Q: A tryptophan sits on a strand at this site, flanked by acidic side chains and small greasy patches. The target is an RpiB/LacA/LacB family sugar-phosphate isomerase from Vagococcus.

Target sequence: MKIGIGSDHAGYQLKERVLKEVSLAGMEWVDIGCETDQVKSSHVLTAEEMSRLVLAGDLDLGILVCGTGIGMSLVANRHPGIRAAVANDVYSAIKSKEHNHANILCIGARVLGVEQAELVIESWLQTTPDQAYQEIVESLDR

Starting minibinder: SRRRRRARIARAVEILRAILARGDYDGMSPAELLRALRRDGLPVRAVRSRDGRPIYLLRFGDDVVLLDREEFAEAVRRARR

Predicted starting complex, target first:
């Protein structure tokens, strides 16, 4: 599986730490940027690119990191077929995947410390969507 | 999958045709083209994978695609035909 990760400048350091510390069997990271925290970068562009790549199947899942995660989720959710969830805790992360079939996780570098963010991400990546919810989820894309 | 790969290459061909029409890139190998596009500030950039393989993000308007080196080279060849 190819897992995209992207950030703006505010999420850059957390993204870099996640890339170093989170490794799951059968999963390959694709870092779509940004490449530095020294220059402001557009959370809108990064979330838009991630959404397009996930919809097209170039990436299987996406993770977006900014200050709060909220702005990127709003951008991502403008794309029919994208289900971006802001999850600040393990329970919300698991349920967003299990029940809502989230295909993009959004987190905030100003909200989560590194170790909590790693746990949230690992839990989300390891959660299998519950197929009992598929009809409900598909009805939302109409 | 093989279907997804074909779709990525087809999208890349469309993006590359639009880019190539905007400048003088004739005669360049795929590697030379990539360097020239990045030098010219066009919407082609390298992205990282953990295994160190080069992966390229091509963007033009609302179209975005991720390609490995071989897929990029194939898309360049097709875009010129």
């Amino acid at each position: 599986m190819k897992i995209g990760i992207g950030s703006d400048h505010a999420g850059y350091q957390l993204k870099e730490r996640v890339l170093k510390e989170v490794s799951l069997a059968g999963m390959e990271w694709v870092d779509i940027g940004c490449e530095t925290d020294q220059v402001k970068s557009s959370h809108v562009l990064t979330a838009e690119e991630m959404s397009r790549l996930v919809l097209a199947g170039d990436l299987d899942l996406g993770i977006l990191v900014c200050g709060t995660g909220i702005g990127m989720s709003l951008v991502a959710n403008r794309h029919p077929g994208i289900r971006a969830a802001v999850a600040n805790d393990v329970y919300s992360a698991i349920k967003s995947k299990e029940h809502n079939h989230a295909n993009i996780l959004c987190i905030g570098a100003r909200v989560l410390g590194v170790e909590q963010a790693e746990l949230v991400i690992e839990s989300w990546l390891q959660t299998t969507p519950d197929q009992a919810y598929q009809e409900i989820v598909e009805s939302l894309d109409r | 999958s093989r279907r997804r790969r074909r779709a990525r290459i087809a999208r890349a061909v469309e993006i590359l045709r639009a880019i190539l029409a905007r400048g003088d890139y004739d005669g360049m190998s795929p590697a030379e083209l990539l360097r020239a596009l990045r030098r010219d500030g066009l919407p082609v950039r390298a992205v990282r994978s953990r295994d160190g393989r080069p992966i390229y993000l091509l963007r033009f308007g609302d179209d975005v695609v991720l390609l490995d080196r071989e897929e990029f080279a194939e898309a360049v060849r097709r875009a010129r035909r």

How do the two meet?

A: The arginine-rich binder lies across the target's W29 strand and the helix carrying E49, R52 and L53. Every structure and outcome here is a prediction, with no affinity measurement behind it. Each variant mutates the baseline, the best binder so far.

Q: Is V64H with L66M favourable or unfavourable for binding?

A: Strongly unfavourable, as predicted. In the baseline these third-strand residues rest against target L53, with V64 also reaching R52 and L66 reaching D58 and L59. The variant has no reliable placement. A polar ring and a flexible methionine may fit this patch poorly, though their effects can't be separated.

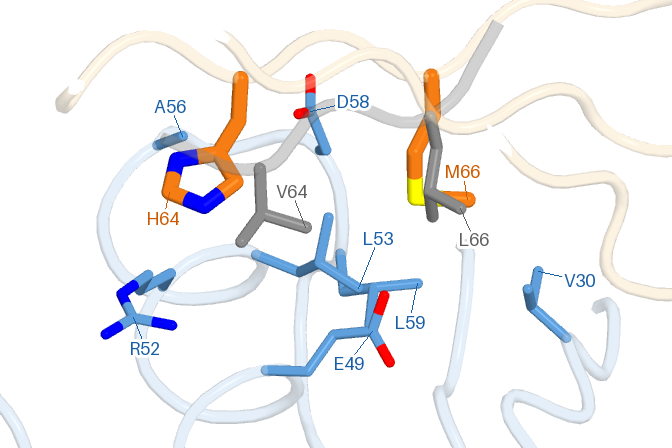
Binder mutations V64H and L66M near target R52, L53, D58 and L59, with old side chains gray, new ones orange and target residues blue. Dashes in these pictures mark polar contacts in a single prediction; the discussion ignores those that don't recur across predictions.

Q: Does R8Y with R59E weaken or strengthen binding?

A: It is predicted to weaken it greatly, leaving the docking uncertain. Binder R8, on the first helix, touches target D58, while R59, on the second strand, forms a salt bridge with target E49. A glutamate there would plausibly repel E49, but the tyrosine may contribute too.

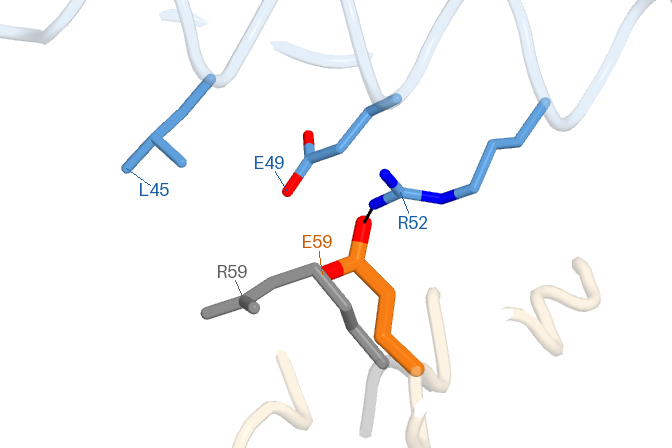
R59E beside target L45, E49 and R52.

Q: Tell me if R59Q with L66I compromises binding.

A: Yes, severely in the model, with no dependable arrangement. Glutamine lacks the charge that pairs with target E49, and isoleucine branches closer to the backbone than leucine, which could disturb the fit against target L53 and L59.

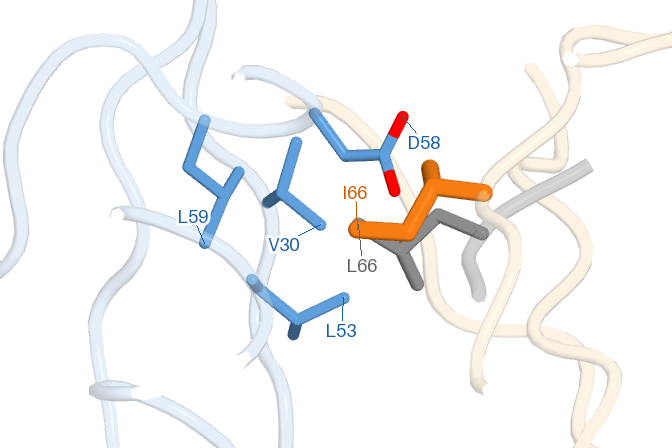
L66I among target V30, L53, D58 and L59.

Q: Is V47Y with R50N favourable?

A: No, the computed effect is very unfavourable. In the binder's loop after the first strand, V47 leans on target I32, while R50 hydrogen-bonds to target S23 and the V22 backbone and lies against W29. The variant finds no convincing fit. Tyrosine may be too bulky, or asparagine a poor substitute.

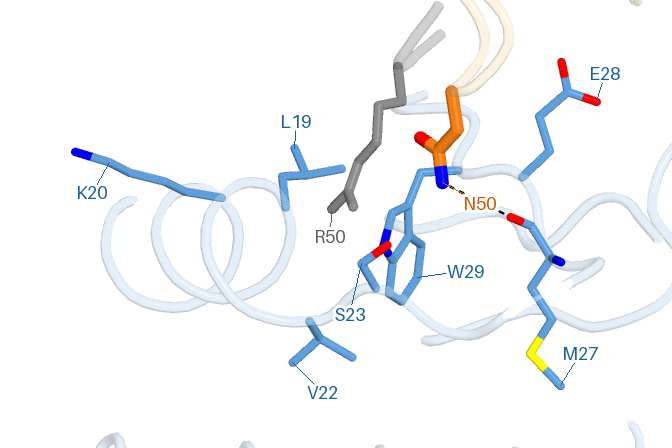
R50N near target V22, S23 and W29.

Q: Does R8Q alone strengthen or weaken binding?

A: It weakens predicted binding. Glutamine still touches target D58 and removes a like-charge encounter with target K2, and binder D62 gains a backbone hydrogen bond to target R52. These contacts don't account for the loss.

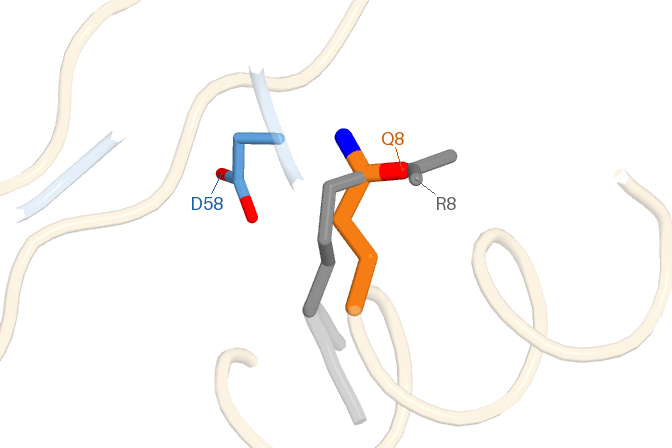
R8Q next to target D58.

Q: Do A46E and R59Y compromise binding?

A: Yes, modelled binding suffers. Binder position 46, on the first strand, only grazes target E35 either way. Y59 trades the salt bridge to target E49 for a hydrogen bond and loses contact with L45. Binder L57 gains contact with target L53, but L66 loses it, and D62 sits less snugly against target R52. Losing the charge pair is one plausible cause.

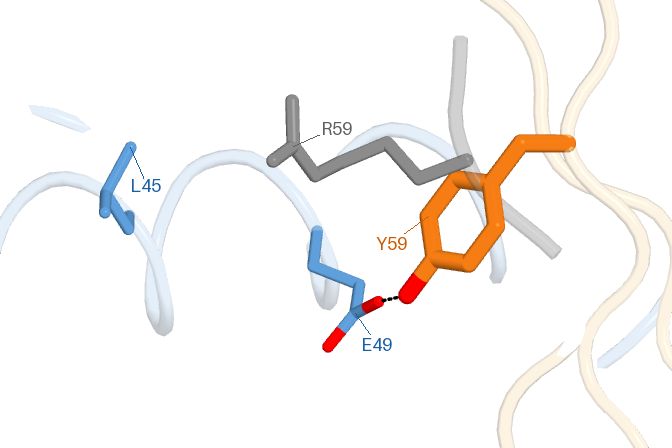
R59Y beside target L45 and E49.

Q: Is D51V with R78E favourable or unfavourable?

A: Favourable in the prediction, and this becomes the baseline. In the binder's loop, V51 rests against target E28, where aspartate had placed like charges together. Binder S49 gains a hydrogen bond to E28, and D62 a backbone one to target R52. Position 78, on the third helix, has no lasting target contact before or after. This pair alone can't show which mutation helps.

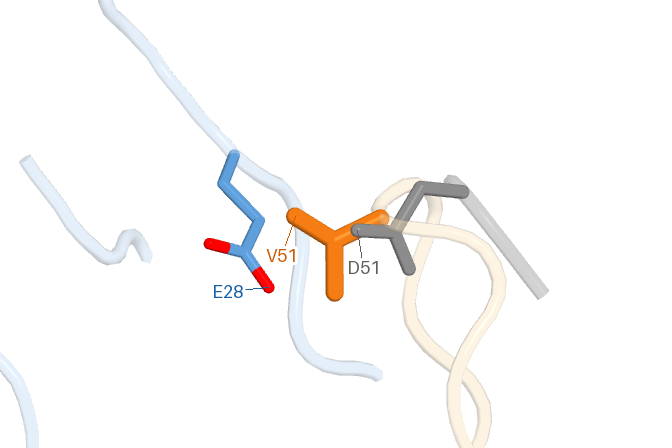
D51V next to target E28.

Q: Does R48V with R50Q weaken or strengthen binding?

A: It is expected to weaken it sharply, and no trustworthy complex emerges. Binder R48 forms salt bridges with target E16 and D31 and pairs backbones with D31. Valine can't make those bridges, a likely cost, though R50's contacts with target S23 and W29 are also at stake.

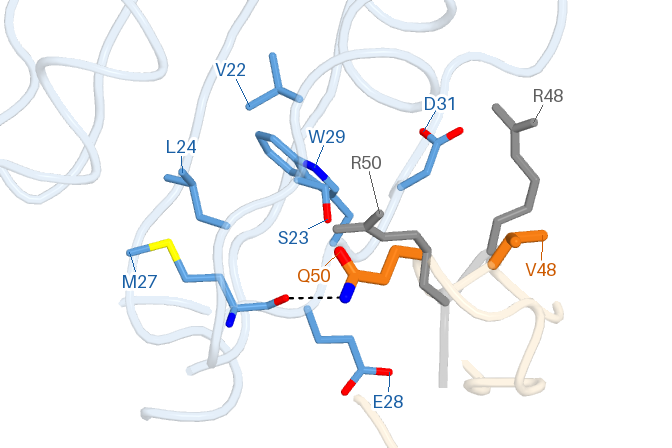
R48V and R50Q near target S23, W29 and D31.

Q: Does the reversion V51D compromise binding?

A: No, predicted binding is about the same, and the baseline keeps V51. The like-charge approach to target E28 returns, but binder R53 gains a salt bridge to E28, perhaps compensating. Valine therefore seems unnecessary for the earlier gain, and contacts don't explain how R78E might supply it.

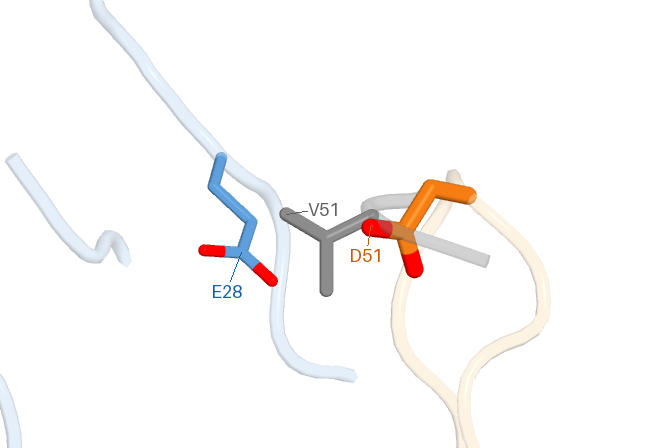
V51D next to target E28.

Q: Is V65R favourable or unfavourable?

A: Highly unfavourable in the model. This third-strand position only skims target L53 and D58, and arginine adds just a brush with A56. Yet binder R11 loses its salt bridge to target D58, and S49 and V51 lose their contacts with target E28. The long, charged side chain may unsettle the binder's fold or seating.

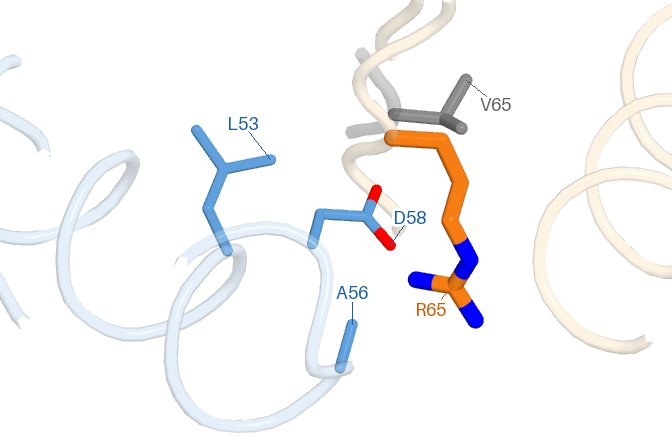
V65R near target L53, A56 and D58.

Q: Does R4I with R11M strengthen or weaken binding?

A: The predicted weakening is large, with no clear binding position. These first-helix arginines form salt bridges, R4 with target D60 and R11 with target D58. Hydrophobic replacements would leave both acids without those partners.

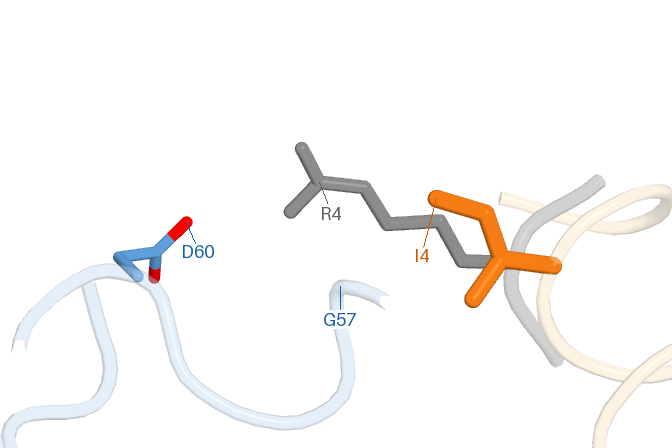
R4I near target G57 and D60.

Q: Tell me if R50S compromises binding.

A: It doesn't; it greatly strengthens predicted binding and becomes the baseline. Arginine reaches out to target S23 and touches W29. Serine gives up S23, stays against W29 and hydrogen-bonds to its backbone through both main chain and hydroxyl. Binder R53 also gains a salt bridge to target E28. A small hydroxyl side chain seems to let the loop settle along the target's strand.

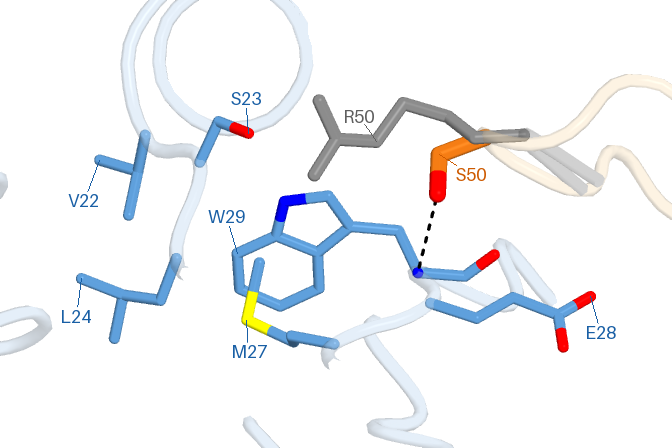
R50S near target S23, E28 and W29.

Q: Is S50R with D62R favourable or unfavourable?

A: Very unfavourable, by prediction. Binder R50 keeps the backbone pairing with target W29 and bonds to the backbones of L19 and V22, but the hydroxyl bond is gone, as is binder R53's bridge to target E28. At binder loop position 62, a salt bridge with target R52 becomes a meeting of positive charges. Both mutations plausibly cost something.

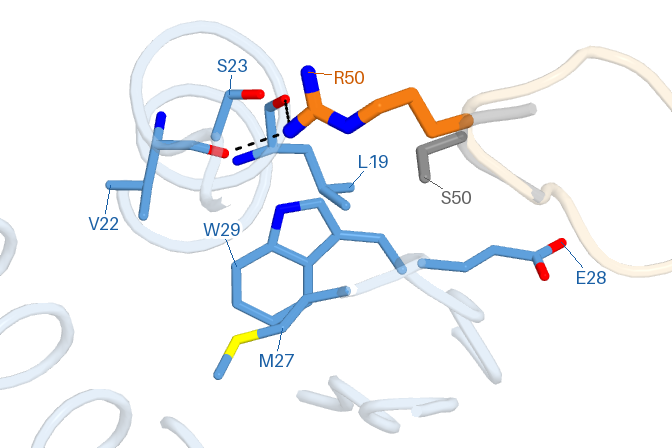
S50R near target L19, V22 and W29.

Q: Does S50V with R59K weaken or strengthen binding?

A: It weakens it in the model. Binder V50 preserves the backbone pairing and contact with target W29, and K59 still bridges to target E49. The missing hydroxyl bond is the visible difference, although lysine isn't cleared.

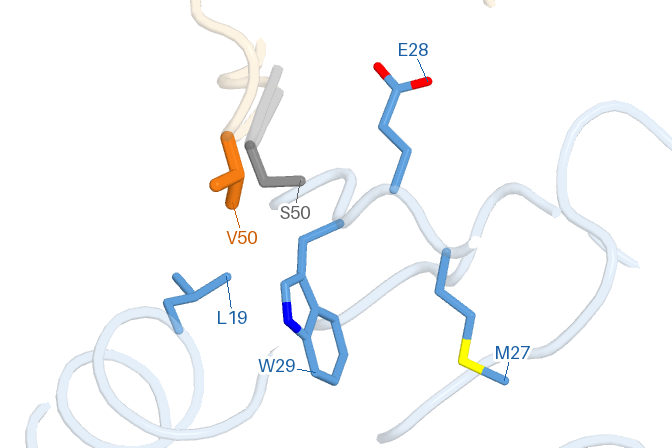
S50V near target L19, E28 and W29.

Q: Do R11F and R59K compromise binding?

A: Yes, computed binding drops. Binder K59 again holds target E49, but F11 has no persistent contact where arginine bridged to target D58. Binder R4 loses its bridge to target D60, while I55 gains contact with target V30. Looser anchoring of the first helix may be responsible, with lysine's share unknown.

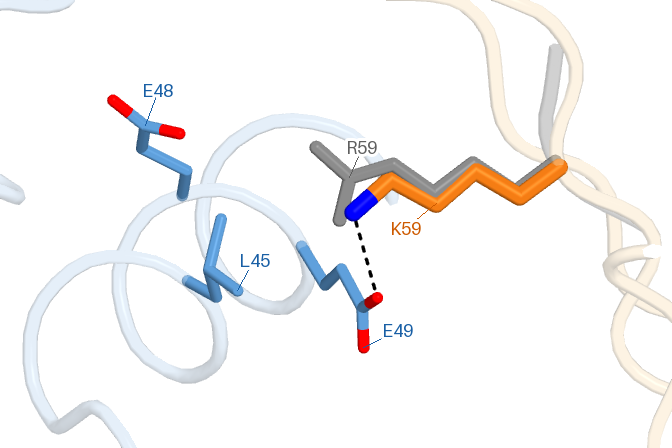
R59K beside target L45, E48 and E49.

Q: Is R8H with V47L favourable or unfavourable?

A: Favourable, as predicted, so both are carried forward. Binder H8 hydrogen-bonds to target D58 without arginine's like-charge approach to K2. L47 keeps valine's contact with target I32, perhaps filling the space better. Binder I55 gains contact with target V30, while R4 loses its bridge to target D60. Neither mutation can take the credit alone.

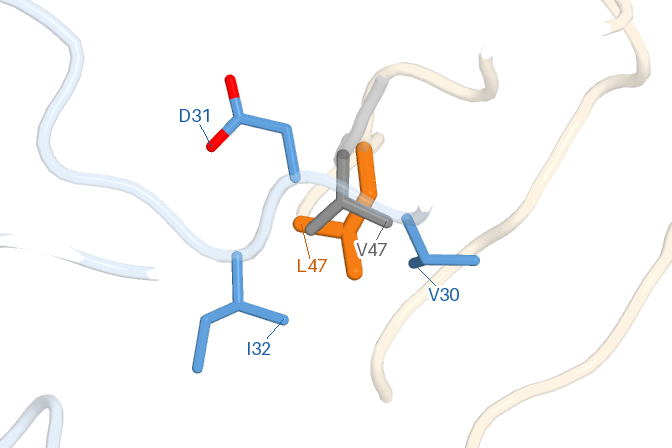
V47L beside target V30, D31 and I32.

Q: Which design comes out best?

A: That one, carrying R8H, V47L, R50S, D51V and R78E. It is predicted to bind far better than the start, with a confidently modelled interface.

Final sequence: SRRRRRAHIARAVEILRAILARGDYDGMSPAELLRALRRDGLPVRALRSSVGRPIYLLRFGDDVVLLDREEFAEAVREARR

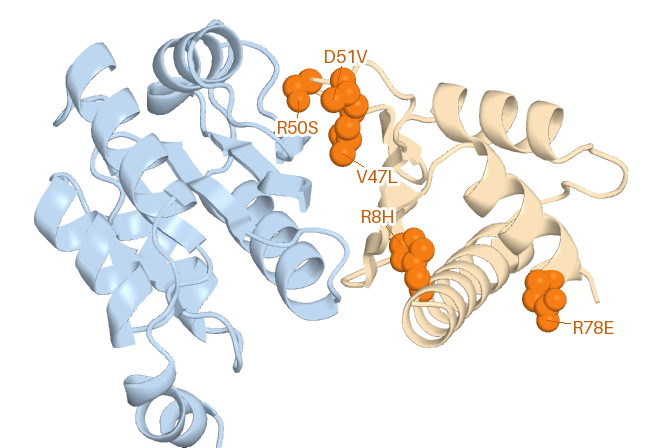
The final complex, with the target pale blue, the binder pale orange and side chains that differ from the start as orange spheres.

Q: What does this target want from a binder?

A: The predictions most clearly favour serine at binder position 50, bonding to the backbone of target W29. They also favour keeping arginines opposite the target's acids: binder R11 at D58, R48 at E16 and D31, R53 at E28, and R45 and R59 at E49. Binder D62 suits target R52, and histidine at binder position 8 can bond to target D58.

Aliphatic side chains cover the greasy patches: binder L47 on target I32, I55 on V30, and V64 and L66 around L53. Binder position 51 accepts valine or aspartate.

The predictions argue against arginine at binder positions 50 and 65 and glutamine at 8. Removing salt bridges, reversing charges at 59 or 62, and reshaping 64 or 66 also look risky, though that evidence comes from paired mutations.